The target is the nucleoside-triphosphatase A7316_06745 from unclassified Candidatus Altiarchaeales: MKSKKILITGRPGIGKTTVIKKTVHRLREMGITSDGFYTEEIRENGARVGFRIIGLSGFEGVLAHVNFDTNLRVGRYFVDTGDLDKCIDGIKKSESETVIIDEIGKMEMFSEKFREFVDELLESDKVVIGTVGERLVGRFKDRAEVIRIGIENRDKAADLILDLLSE

The starting design is a 73-residue minibinder: MEELERLLRILRRIRVNLKFALYRLDRRMDPGSEEYKIMAAAIKKAIRITNALIAEVEREIAEAERRQSEEDQ

Structure prediction before any mutation:
Amino acid sequence: MKSKKILITGRPGIGKTTVIKKTVHRLREMGITSDGFYTEEIRENGARVGFRIIGLSGFEGVLAHVNFDTNLRVGRYFVDTGDLDKCIDGIKKSESETVIIDEIGKMEMFSEKFREFVDELLESDKVVIGTVGERLVGRFKDRAEVIRIGIENRDKAADLILDLLSE
Amino acid sequence: MEELERLLRILRRIRVNLKFALYRLDRRMDPGSEEYKIMAAAIKKAIRITNALIAEVEREIAEAERRQSEEDQ
């Protein structure tokens, strides 16, 4: 028997991570535990130079950087999935009631371990809440409830997510 | 051992669903109403029972692990 799977999508910079963080905060107030990860920009002198991984249980790593020496690339960023894979190993051992994935995106999808992990989560007993890149929505729309956010609804999106989880 | 772990996963899922049911109640009912009070108390009681069952299953898992450790010595 599977629990609810909810993914939000929208244009870059619309506030997807903020919505997910608000939702996690609300879940914590309800006594519902979460594990998972967020991604955050790395900025140097006002310029974005990469993306870090922030695990809810304290893991910290780097997913992509302009200075990495790898053969995986999205735009000007080189991708190294090693820290993501380590983060996933910790999340798999978690006893949390919910799993947070921010983001199911092009960079993360380079990792075979991440792809397998998402497939397992979507078939699991865990409540899954996350974000998905707009170009990847088609892969997940039959396996999760996908909600598009924009300026009109982003302030209410956490409530919408909680209402859908509670149905 | 695998059956106990499966039961534990089921119980934890039941608990999270009960917590969401309480959230749904808070969204739809006046917390001062008699109807809300009865339903919220029932859900909270179900959560307490589920917690007790989880604790019992956790104790049984720990006991099984102890027996395995003793056999390995």

The target site combines the hydrophobic residues L27, M30, I32, L162 and L165 with acidic ones: E95, E97 and D125 in loops, and D163 in a helix. The binder faces it with its first helix. All structures and outcomes here are computed predictions, and real binding may differ. Each design mutates the incumbent, the best binder so far.

What comes of F20Y, given that the binder's F20 rests against target L27, M30, I32, L165 and S166? The design ranks about level with the start, which remains the incumbent. Tyrosine touches the same residues, so its hydroxyl appears to add little here.

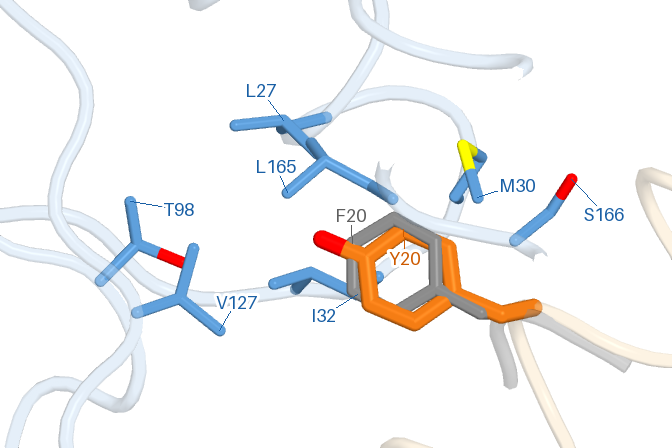
F20Y, with the old side chain gray, the new one orange and target residues, including L27, M30 and I32, blue. Only one of the repeated predictions is pictured each time, with dashes for its possible hydrogen bonds; some don't hold up in repeat predictions, and the text doesn't count them.

The binder's R15 forms a salt bridge with target E97, so how does R15K fare? The ranking hardly moves, and arginine stays. Lysine only grazes E97, suggesting that this bridge contributes little in the starting design.

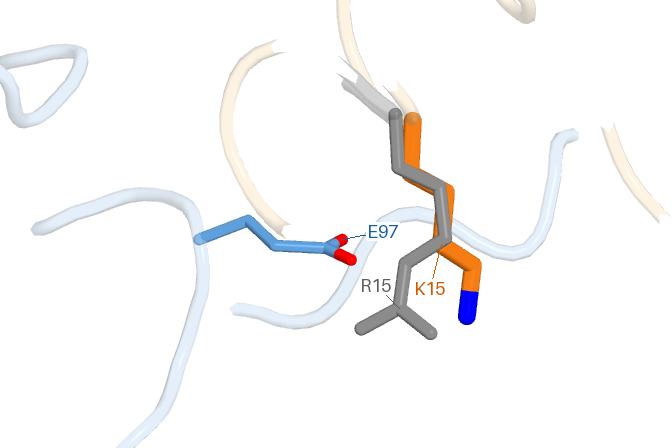
R15K beside target E97.

And R12M, where the binder's arginine pairs with target E95? This design roughly ties with the incumbent and is set aside. Methionine lies against target E97 instead, perhaps making up for the lost salt bridge.

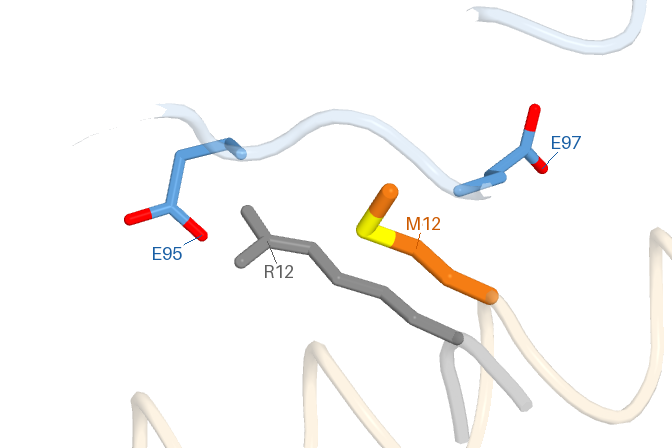
R12M with target E95 and E97.

What if the same arginine, paired with target E95, is mutated by R12H? The design ranks higher and becomes the incumbent. Histidine nestles against target E97 and hydrogen-bonds to it, while binder K19 gains a hydrogen bond to the backbone of target M30. A compact polar ring may suit this loop because it offers both packing and hydrogen bonding.

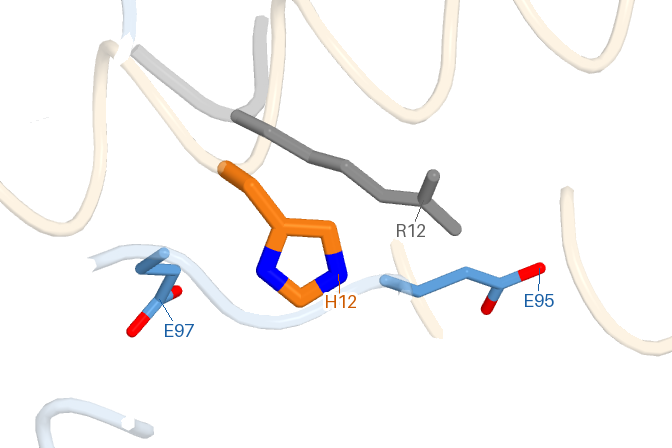
R12H with target E95 and E97.

With binder H12 bonded to target E97, what does H12K do? It is inferior by the score. Lysine forms a salt bridge with target E95, and binder K19 trades its bond to the target M30 backbone for a bridge to E97. Charge pairing apparently cannot replace the ring's fit.

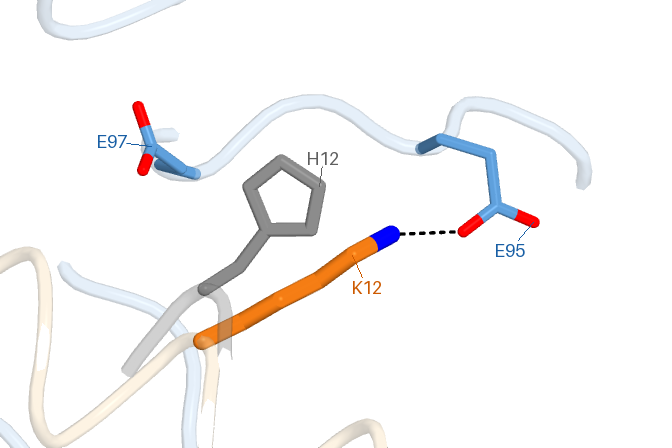
H12K with target E95 and E97.

How does R27K/M39R/S69A compare, when binder R27 pairs with target D163, and M39 and S69, on the binder's second helix, make no lasting target contact? It is superior by the score, and all three mutations carry forward. K27 keeps the salt bridge, R39 and A69 stay off the interface, and binder K19 now leans on target M30. The gain cannot be assigned to any one mutation.

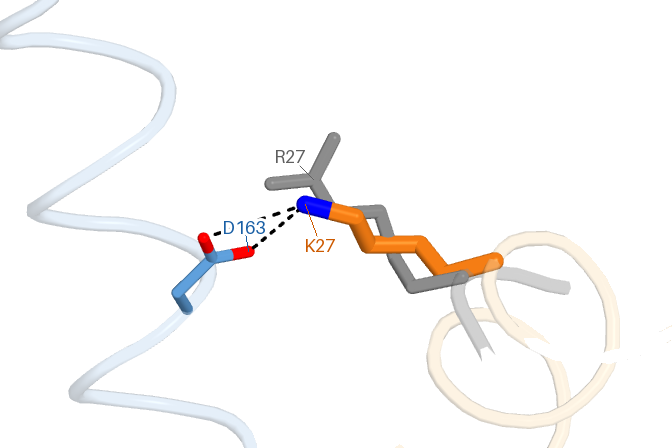
R27K beside target D163.

Binder V16 touches target E97, K19 meets target M30 and I32, and K27 pairs with target D163, so what follows from V16N/K19E/K27Y? The design ranks far lower, and the binder cannot be placed reliably. Removing positive charges and adding a negative one near an acidic surface is a plausible cause, though the mutations' effects cannot be separated.

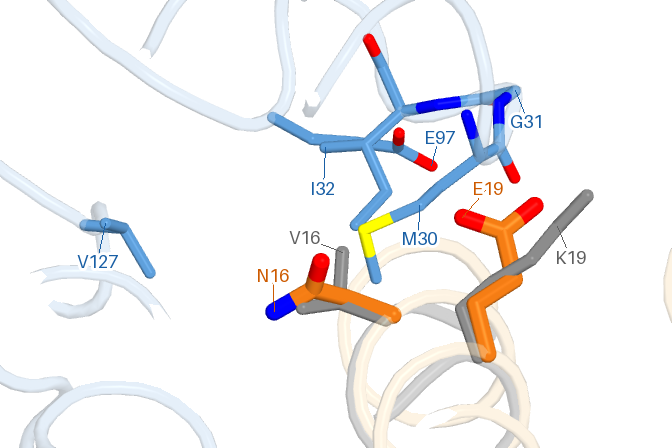
K19E and V16N laid onto the earlier design's pose, near target M30, G31, I32 and E97.

What about K27M alone, at the lysine that pairs with target D163? It is far inferior by the score. Methionine finds no steady partner, binder R15 loses a hydrogen bond to the target G31 backbone, and binder K19 gains one there while losing its packing on target M30. The charge pair probably anchors this end of the helix.

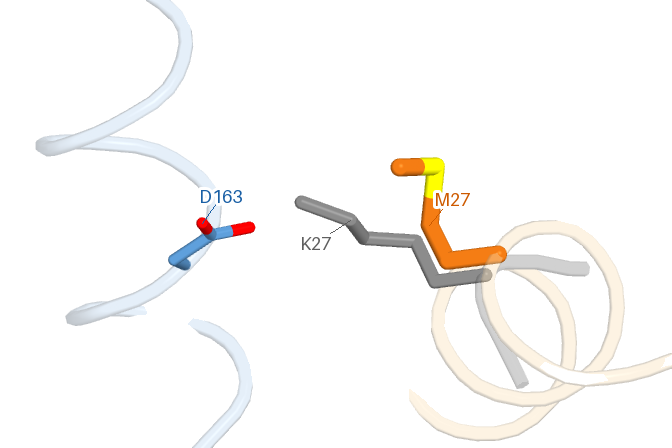
K27M beside target D163.

Where does K19I/F20R/K27R land, with binder K19 on target M30 and I32, F20 in the hydrophobic patch, and K27 paired with target D163? It ranks far below the incumbent, with no trustworthy bound arrangement. Burying a charge at position 20 is a likely cost, although that mutation is not isolated.

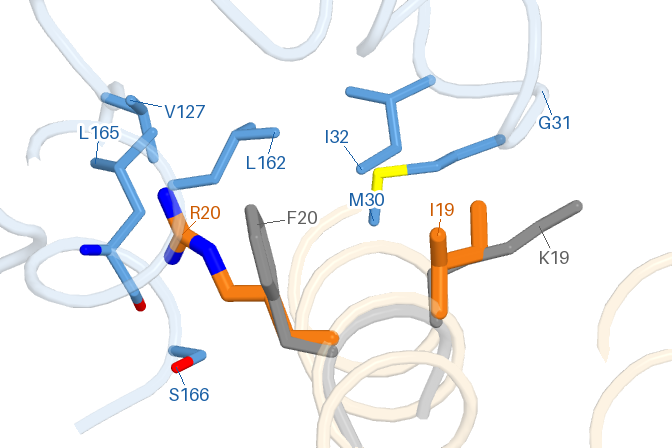
F20R and K19I laid onto the earlier design's pose, near target M30, I32, L162 and L165.

And R15M/F20E/K27N, where binder R15 engages target G31 and E97, F20 covers the hydrophobic patch, and K27 holds target D163? This design is also far inferior by the score, and its placement is uncertain. A carboxylate among nonpolar side chains and the removal of salt bridges could each contribute.

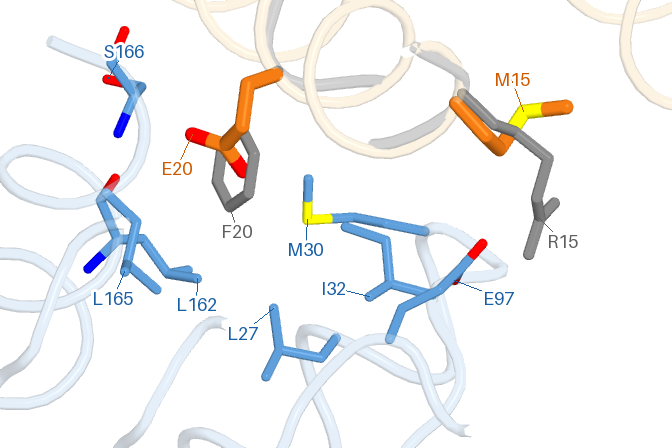
F20E and R15M laid onto the earlier design's pose, near target M30, I32, E97 and L165.

Binder V16 sits against target E97, so what does V16L bring? The design ranks lower. Leucine contacts target I32 instead. Binder H12 loses target E97 and binder R15 loses target G31, while binder K19 bonds to both. The larger side chain seems to disturb its neighbors' fit.

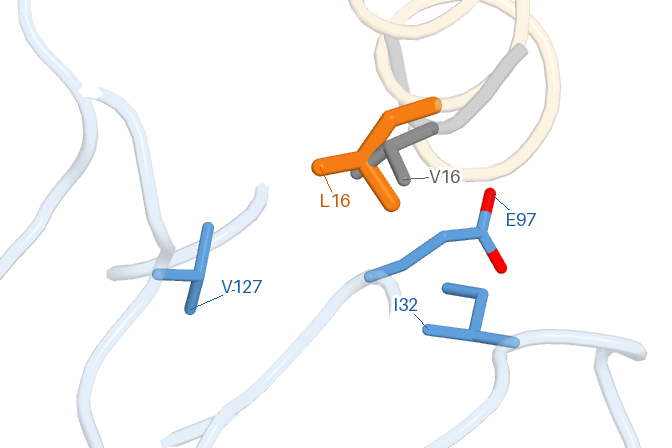
V16L with target I32, E97 and V127.

What happens with R13T, at an arginine that bonds to the target M1 backbone and pairs with target D125? The score is essentially unchanged, and the incumbent stands. Threonine makes no persistent target contact, so those interactions look dispensable.

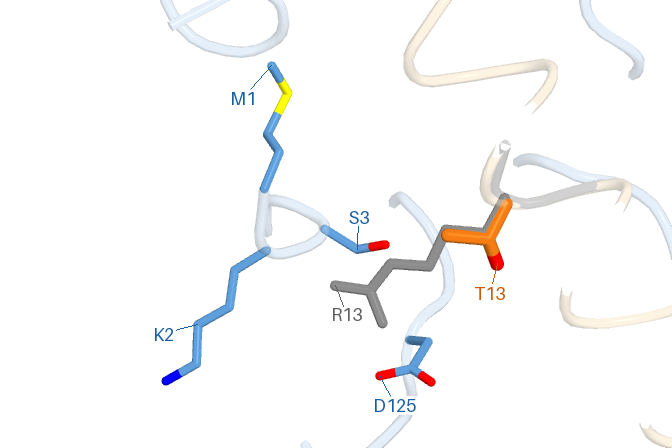
R13T with target M1, K2, S3 and D125.

How does H12R fare, replacing the histidine on target E97 with the original residue? It ranks lower. Arginine returns to target E95 and binder R9 gains a bridge to target D125, but binder K19 shifts from target M30 to G31, where binder R15 loses its bond. As with lysine, a long cation appears to favor a poorer arrangement.

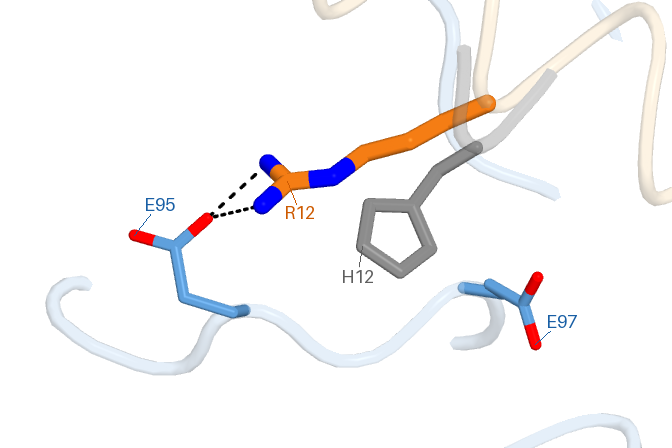
H12R with target E95 and E97.

What of E60Q, at a second-helix position with no steady target contact? The design ranks about the same and is not kept. Glutamine likewise stays clear of the target, and the loss of packing between binder K19 and target M30 carries no evident cost.

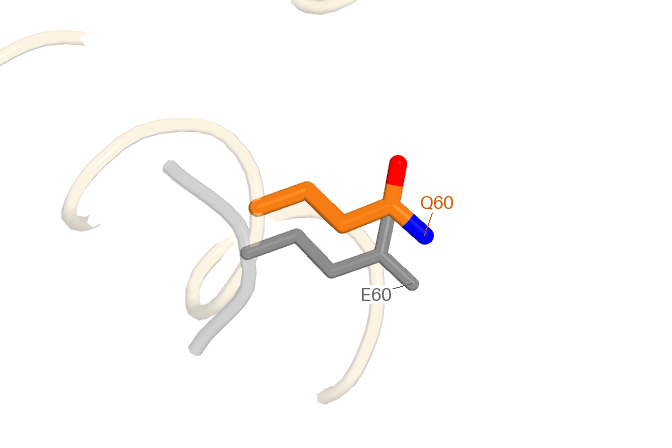
E60Q, with no target residue close enough to draw.

Binder K27 still pairs with target D163, so where does K27Q rank? It is inferior by the score. Glutamine scarcely reaches D163, and binder K19 loses its packing on target M30. Together with the methionine result, this suggests that the position needs positive charge, with polarity alone falling short.

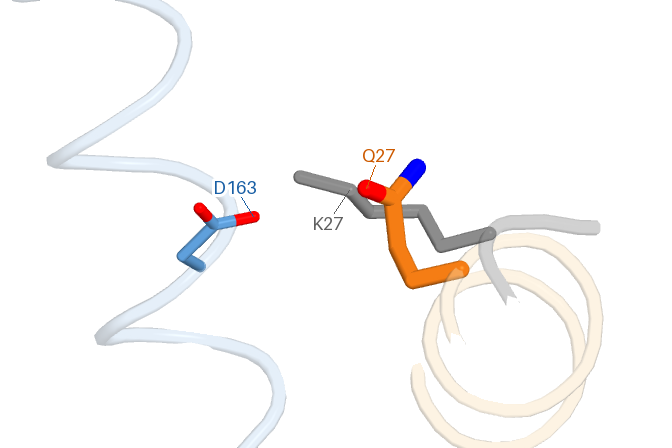
K27Q beside target D163.

What does F20Y do in this incumbent, whose F20 contacts target M30, I32, L162, L165 and S166? It ranks far lower. Tyrosine exchanges target L162 for L27, binder H12 lets go of target E97, and binder K19 replaces R15 at the target G31 backbone. Since this mutation is neutral in the starting design, the hydroxyl may conflict specifically with the arrangement that holds H12 in place.

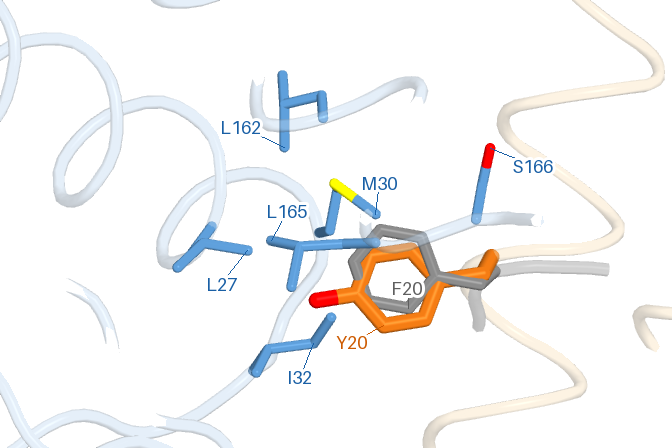
F20Y among target L27, M30, I32, L162, L165 and S166.

And K19I by itself, at a lysine that touches target M30 and I32 and bonds to the M30 backbone? The design is superior by the score and takes over as incumbent. Isoleucine gives up the hydrogen bond but stays against both residues, whose nonpolar surfaces probably suit a branched hydrocarbon. This also points suspicion toward F20R in the earlier K19I/F20R/K27R design.

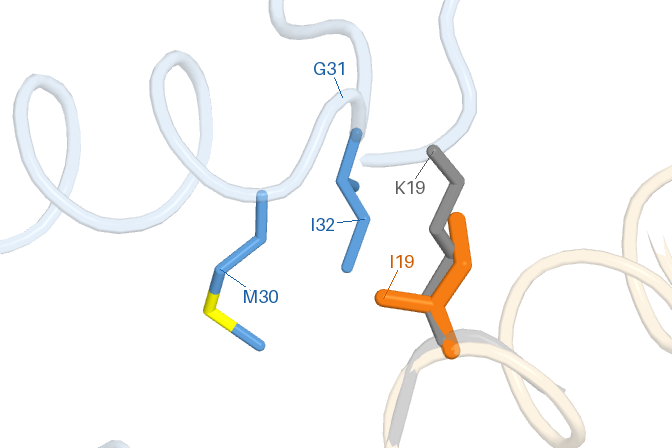
K19I with target M30, G31 and I32.

What does E58R do, at a second-helix glutamate with no lasting target contact? It ranks higher and is kept. Arginine forms a salt bridge with target E95, which now also touches binder L8 and H12 and hydrogen-bonds to the histidine, while binder F20 loses target L162. Reversing the charge plausibly turns repulsion into attraction and draws the acidic loop closer.

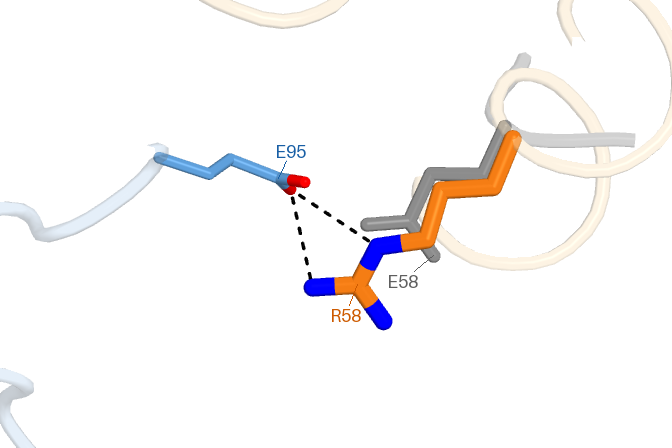
E58R beside target E95.

The best design overall carries R12H/K19I/R27K/M39R/E58R/S69A, ranks far higher than the start and has a confidently predicted interface: MEELERLLRILHRIRVNLIFALYRLDKRMDPGSEEYKIRAAAIKKAIRITNALIAEVRREIAEAERRQAEEDQ

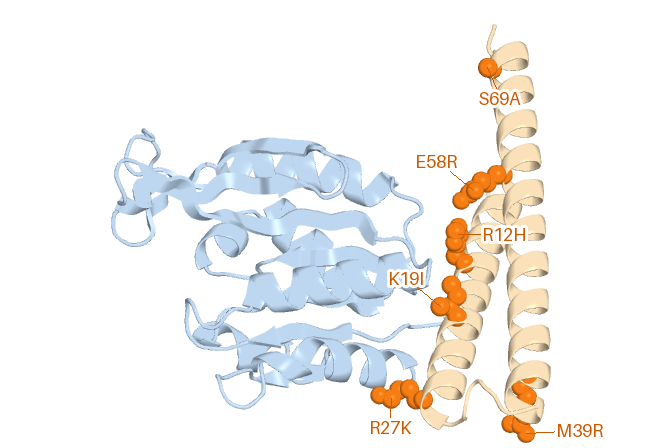
The final complex, with the target pale blue, the binder pale orange and side chains that differ from the start as orange spheres.

For this target, the predictions favor a helix with a hydrophobic center and polar anchors on either side. In the center, binder V16, I19 and F20 cover the patch around target M30, I32 and L165, with a small side chain preferred at 16, a branched nonpolar one at 19 and phenylalanine at 20. On one side, histidine at binder position 12 and arginine at 58 engage the target's E95 and E97 loop. On the other, a positive charge at binder position 27 pairs with target D163. Binder Y23 and R24 add hydrogen bonds to target D163 and S166, though no mutation tests them, while R13 and, in the starting design, R15 each tolerate a substitution.

The predictions disfavor a neutral residue at binder position 27, a long cation at 12, leucine at 16 and, in the later histidine-bearing design, tyrosine at 20. Charge at position 20 also looks worth avoiding, although that evidence comes only from combined mutations.